Side-chain swaps in a minibinder against a bacterial four helix bundle protein

The target is a bacterial four helix bundle protein with the sequence: MDKPHKSLETWQQSMLLVKMVYQMTAQFSREEVYGLSSQMRRAAVSIPSNIAEGVARGTSREYLRFLNIARGSLSELDTQVEISAMLAYVQADCCLFGQVDKVGKLLSGLHRKIAKKVHDDE

The starting binder has the sequence: SERAKLEAQKVAIRRVIRKVIRQARGNPKLVKKLEKLLARAAKVENQEQMIKVVGRELDLNAEVARAAQ

This is the structural model for those sequences.
Amino acid sequence: MDKPHKSLETWQQSMLLVKMVYQMTAQFSREEVYGLSSQMRRAAVSIPSNIAEGVARGTSREYLRFLNIARGSLSELDTQVEISAMLAYVQADCCLFGQVDKVGKLLSGLHRKIAKKVHDDE
Amino acid sequence: SERAKLEAQKVAIRRVIRKVIRQARGNPKLVKKLEKLLARAAKVENQEQMIKVVGRELDLNAEVARAAQ
């Protein structure tokens, strides 16, 4: 195992979220005037990138910091998906909502696990 | 109808802005900008104004995400 973040379900599901965001935004109208597609893609990519960065850091405190950045990017993306539905670029029952929720639960669980390690080390 | 659709969009965008305000609570400058946008969203009368409100919300949403780092 040369890249330990790749075994994390959180990272795997965030990579699936990236794929889903790119697939969905590729179908947005050519006259998408809000810059939604580029913003959503950037926010989506930030999530697995920061998980991987956190795993590569040497301390659990640094890991938590990068997990918080990933959570912020997920929150940004969640808002953008809501706006996309409001504007009818995606269906109200779009699978993106479910995947954002799934990644959110996984990120929260991972954050709690690492926070426990920080507490136990003190 | 078009009017009903616009009113539903106003409800939705204001809910989204309030959510972002909660995320920005540690940054008074961003909160002030978002509260001004929330008031502006309540006064939207057409789709052109909605486009401008949505665009501004997206910019501020990104600022809030970066400020949390």

All structures and outcomes described here are computed predictions, and none is an experimental measurement.

The first mutant carries V16I, in helix 1 of the binder, where valine rests against target T79, E82 and I83. In this model, the swap appears to leave the binder far better at binding the target, and the mutant becomes the working design. Isoleucine keeps the contacts with E82 and I83 but not T79. Its extra carbon may fill the space more snugly, although the contacts alone do not explain so large a gain.

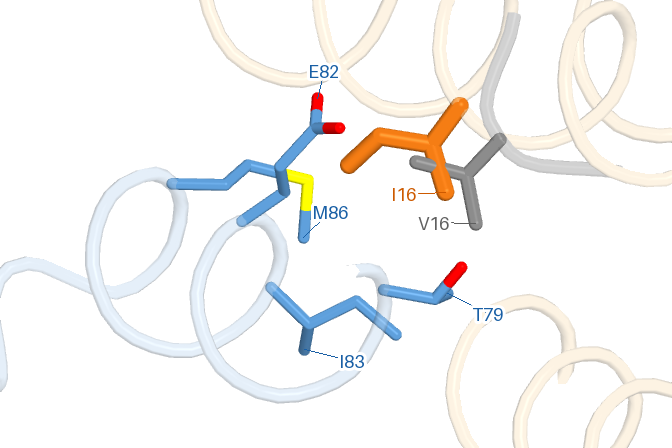
V16I with target T79, E82, I83 and M86, showing the old side chain in gray, the new one in orange and target residues in blue. Only one of the repeated predictions is pictured each time, with dashes for its possible hydrogen bonds; the description keeps to bonds found in a majority of the models.

A12L/A65Q enlarges two binder alanines, one in helix 1 against target M86 and one in helix 3 against target E76. Should the binder carry both, its predicted affinity falls sharply, so neither is kept. No reliable bound arrangement emerges. One or both sites probably lack room for a larger side chain.

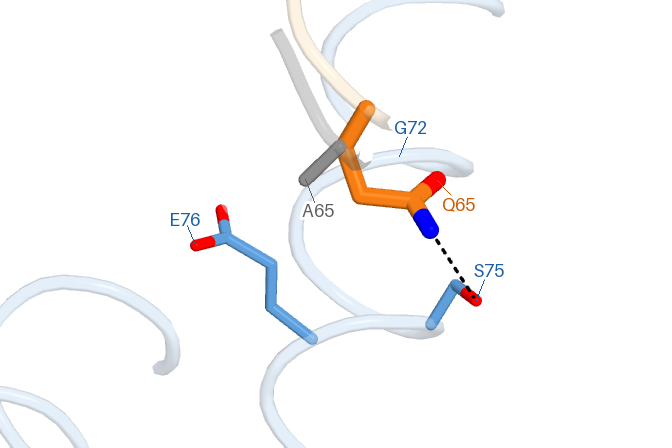
A65Q with target G72, S75 and E76.

Q9L replaces a helix 1 glutamine that lies against target M86. Grafting it onto the working design greatly loosens the modelled grip, and glutamine stays. Leucine still touches M86, so the contacts leave the loss unexplained. The polar amide may suit this site in a way that a hydrocarbon cannot.

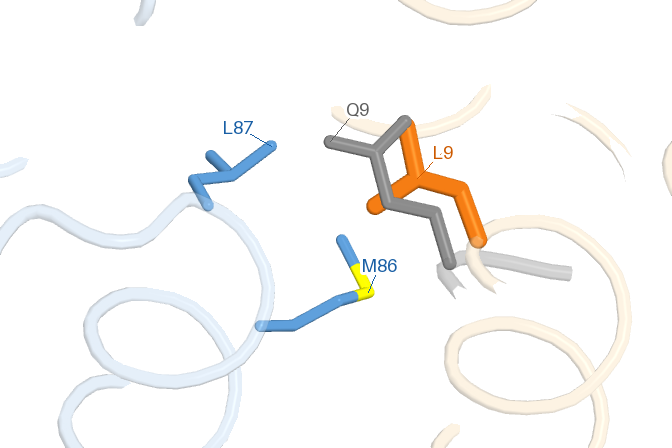
Q9L with target M86 and L87.

I51K changes a helix 3 isoleucine that contacts Y34, in a target loop. When introduced into this binder, it improves predicted binding and joins the working design. Lysine reaches target V33 as well as Y34. A flexible, unbranched side chain plausibly settles beside this loop more easily than the branched isoleucine.

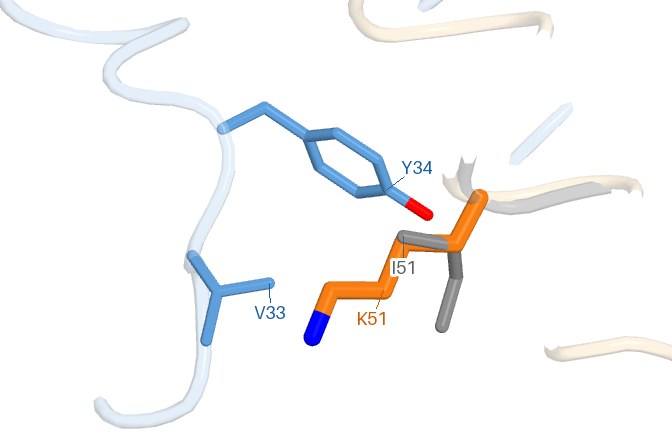
I51K with target V33 and Y34.

N61Y replaces a helix 3 asparagine that hydrogen-bonds to the backbone of target E76 and nestles against E76 and T79. The mutant is predicted to be a far poorer binder than the working design and is set aside. It cannot be placed on the target with confidence. A bulky ring probably cannot reproduce the close backbone bond of the small amide.

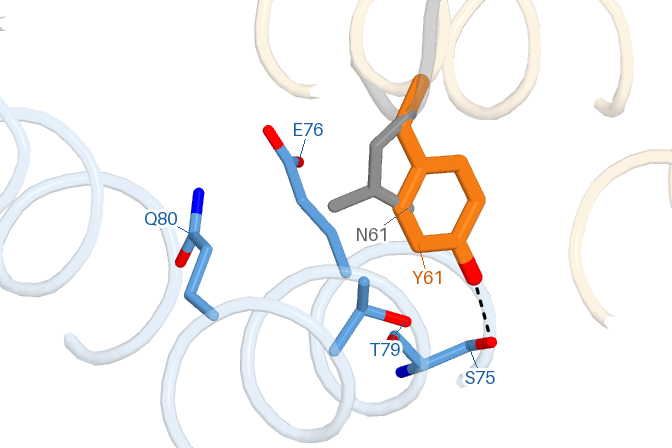
N61Y with target S75, E76, T79 and Q80.

G26D alters a binder loop glycine that has no lasting contact with the target. In this model, the swap appears to leave binding no better or worse, and glycine is retained. Aspartate also stays clear of the target, which is presumably why its charge matters little.

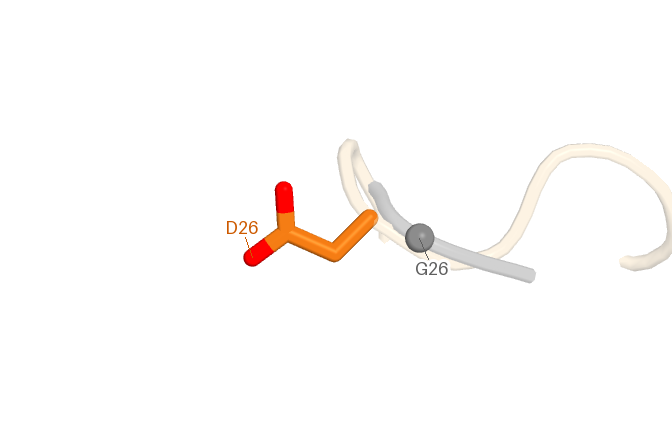
G26D, with no target residue near enough to be drawn.

I13L/E57L changes a helix 1 isoleucine lying on target M86 and a helix 3 glutamate that only grazes target T79 and I83. Should the binder carry the pair, its affinity is expected to rise, and both swaps enter the working design. L13 stays on M86, L57 settles against I83, and binder I16 now also reaches M86. Trading a charge for a hydrocarbon beside these nonpolar target residues is a plausible benefit, but the share of each swap is unresolved.

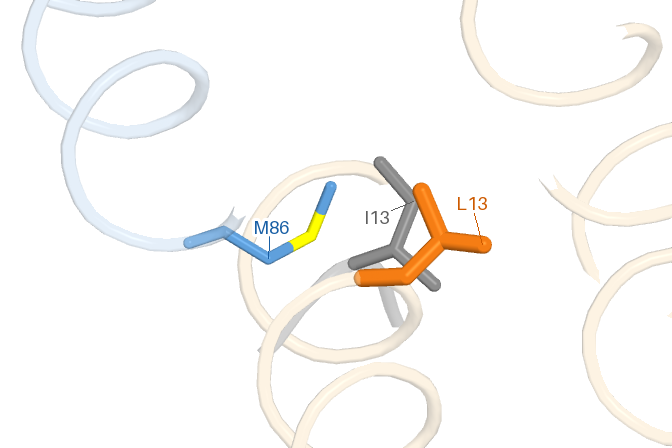
I13L with target M86.

L57Y puts an aromatic ring in place of the leucine now touching target I83. Grafting it onto the working design severely weakens the predicted grip, so leucine remains. The model finds no dependable placement for the binder, suggesting that tyrosine is too large for the space beside I83.

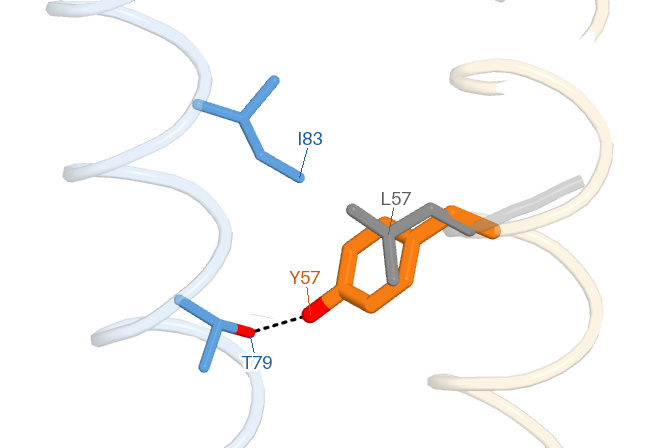
L57Y with target T79 and I83.

L13I/R15M reverts the binder residue on target M86 and replaces a helix 1 arginine that forms a salt bridge with target E82. When introduced together, the swaps impair computed binding and are dropped. I13 still meets M86 and binder V54 gains target L87, but M15 makes no persistent contact. The lost charge pair is a likely cost, though the reversion may also contribute.

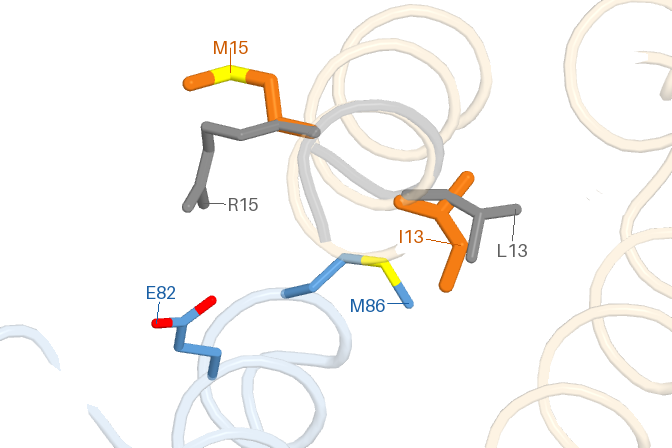
L13I/R15M with target E82 and M86.

L13R places a charged residue where binder leucine contacts target M86. The prediction is a poorer binder than the working design, which keeps L13. Arginine still touches M86, while binder Q9 gains a hydrogen bond to the M86 backbone, and binder M50 and V54 meet target M86 and L87, respectively. These additions may fail to repay the cost of holding a charge against a nonpolar surface.

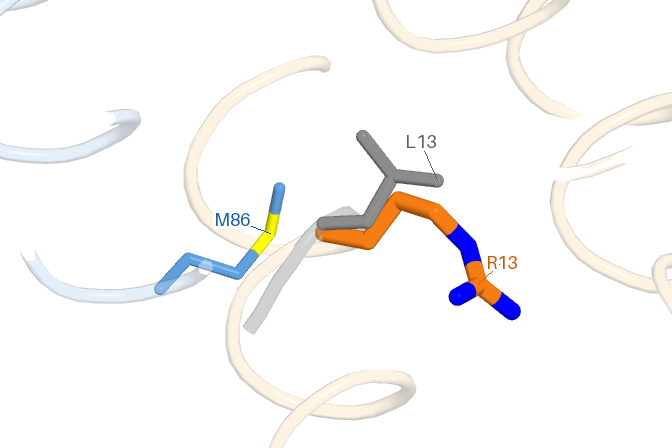
L13R with target M86.

L58Q replaces a helix 3 leucine seated against target L36 and I83. In this model, the swap appears to make little difference to binding, and it is not adopted. Glutamine gives up I83, lies against target Y34, L36 and Q39, and hydrogen-bonds to Q39 and the Y34 backbone. The new polar bonds seem to offset the lost hydrophobic contact.

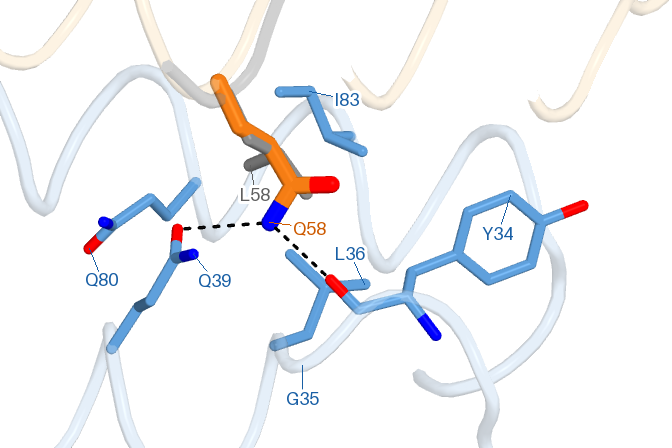
L58Q with target Y34, G35, L36, Q39, Q80 and I83.

K51N/N61L changes the binder lysine on target V33 and Y34, together with the asparagine bonded to the backbone of target E76. Should the binder carry both, its computed affinity falls, and the pair is rejected. N51 keeps both loop contacts and adds a hydrogen bond to Y34, and binder Q9 bonds to the backbone of target M86. L61 still touches target E76 and T79 but cannot make the backbone bond. That loss is the likeliest cause, although the shorter side chain at position 51 cannot be excluded.

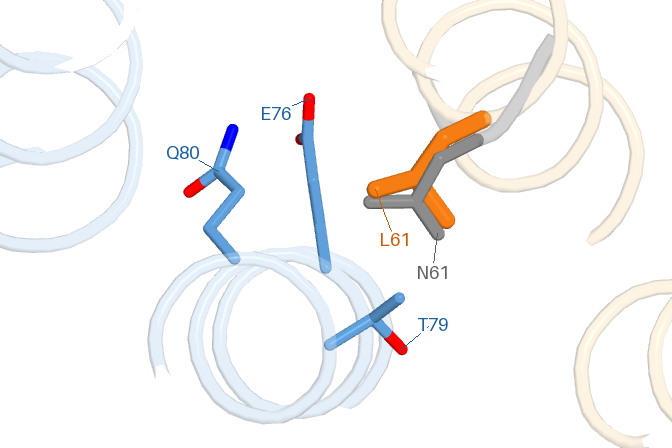
N61L with target E76, T79 and Q80.

K51M removes the charge from the binder side chain lying across target V33 and Y34. Grafting it onto the working design leaves the modelled grip about the same, so lysine stays. Methionine contacts target L87 instead, binder V54 loses Y34, and binder Q9 bonds to the backbone of target M86. Neither the positive charge nor the V33 contact appears essential.

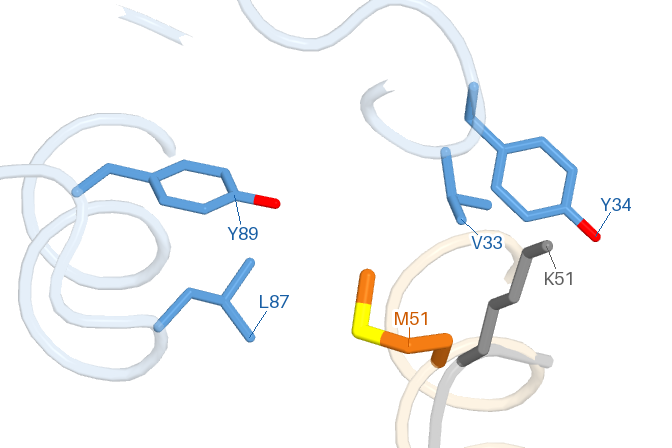
K51M with target V33, Y34, L87 and Y89.

V20F/L58M alters a helix 1 valine that just brushes target T79 and the binder leucine on target L36 and I83. When introduced into this binder, the pair strongly impairs predicted binding and is discarded. F20 remains at the margin of T79, M58 trades I83 for target Y34, and binder Q23 loses its hydrogen bond to target S75. The ring may disturb the seating of helix 1, but the two swaps cannot be separated here.

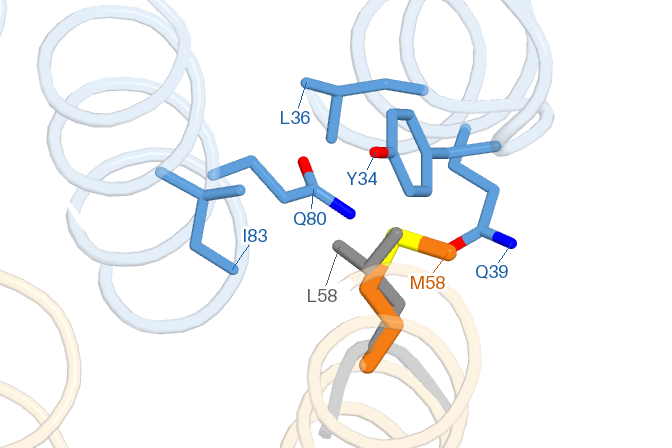
L58M with target Y34, L36, Q39, Q80 and I83.

K19M/L58E replaces a helix 1 lysine that forms salt bridges with target D78 and E82, along with the same leucine on target L36 and I83. This mutant is expected to be a much poorer binder than the working design and is not carried forward. The salt bridges vanish, binder M19 and V20 contact target T79, and E58 retains only L36. Since glutamine is tolerated at position 58, a negative charge beside nonpolar residues is a reasonable suspect, though K19M may share the cost.

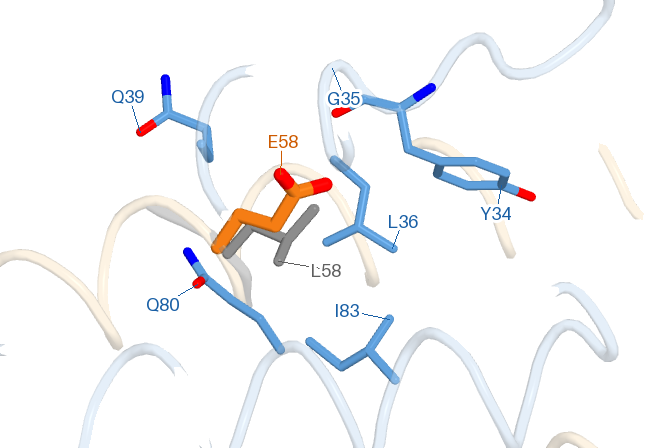
L58E with target Y34, G35, L36, Q39, Q80 and I83.

K19Q changes only the binder lysine paired with target D78 and E82. In this model, the swap appears to leave binding much as it was, and the working design is unchanged. Glutamine holds no stable contact with the target. The salt bridges therefore seem to add little, perhaps because water competes for these charges.

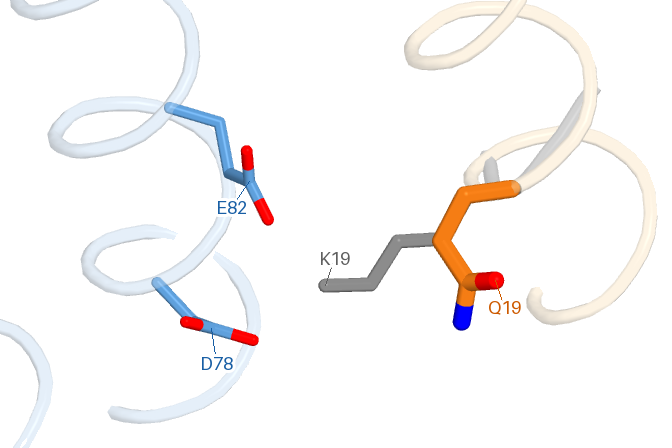
K19Q with target D78 and E82.

K51E/A62G reverses the charge of the binder lysine on target V33 and Y34 and trims a helix 3 alanine that scarcely reaches target E76. Should the binder carry both, its predicted affinity holds steady, and neither is taken up. E51 touches only Y34, G62 remains marginal to E76, and binder Q9 bonds to the backbone of target M86. Unless the swaps offset each other, the sign of the charge at position 51 seems unimportant.

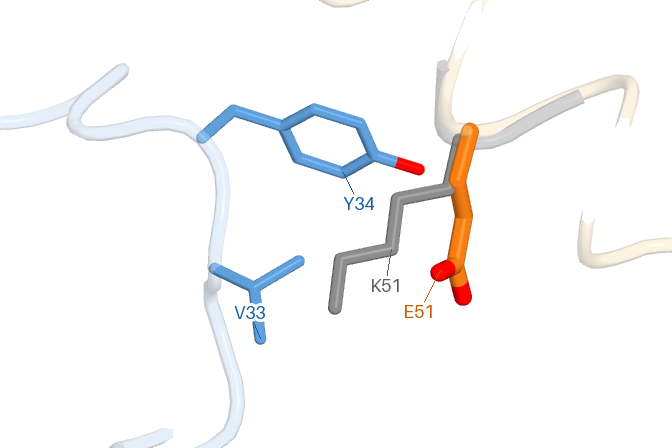
K51E with target V33 and Y34.

The best design overall carries I13L/V16I/I51K/E57L. It is predicted to bind far better than the starting binder, with a confidently modelled interface.

Its sequence is: SERAKLEAQKVALRRIIRKVIRQARGNPKLVKKLEKLLARAAKVENQEQMKKVVGRLLDLNAEVARAAQ

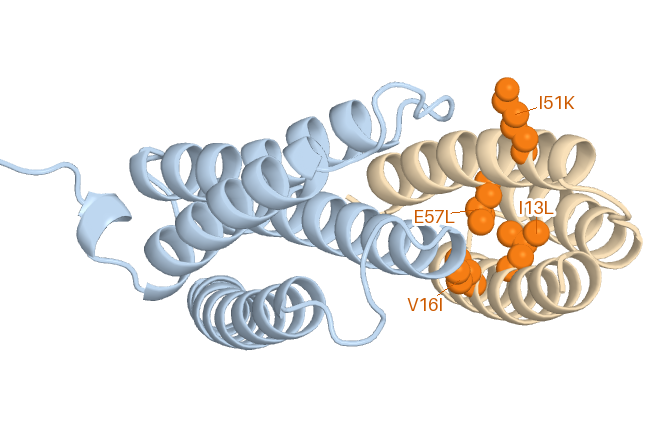
The whole final complex, with the target in pale blue, the binder in pale orange and the side chains that differ from the start as orange spheres.

Against this target, the predictions favor medium-sized aliphatic side chains over the nonpolar patch formed by target I83 and M86. Isoleucine at binder position 16 has the clearest support, and leucines at 13 and 57 help as a pair. They also favor glutamine at 9, beside target M86, and asparagine at 61, bonded to the backbone of target E76. Binder position 51, near the target loop, does well with a long, flexible side chain, apparently regardless of charge, and position 58 accepts leucine or glutamine. Of the binder residues facing acidic target D78 and E82, R15 may be worth keeping, whereas K19 can give way to glutamine.

The predictions disfavor tyrosine at binder positions 57 and 61, leucine at 9 and arginine at 13. With less certainty, because the evidence comes from paired swaps, they also argue for keeping positions 12 and 65 small and for avoiding a large ring at 20 or a negative charge at 58.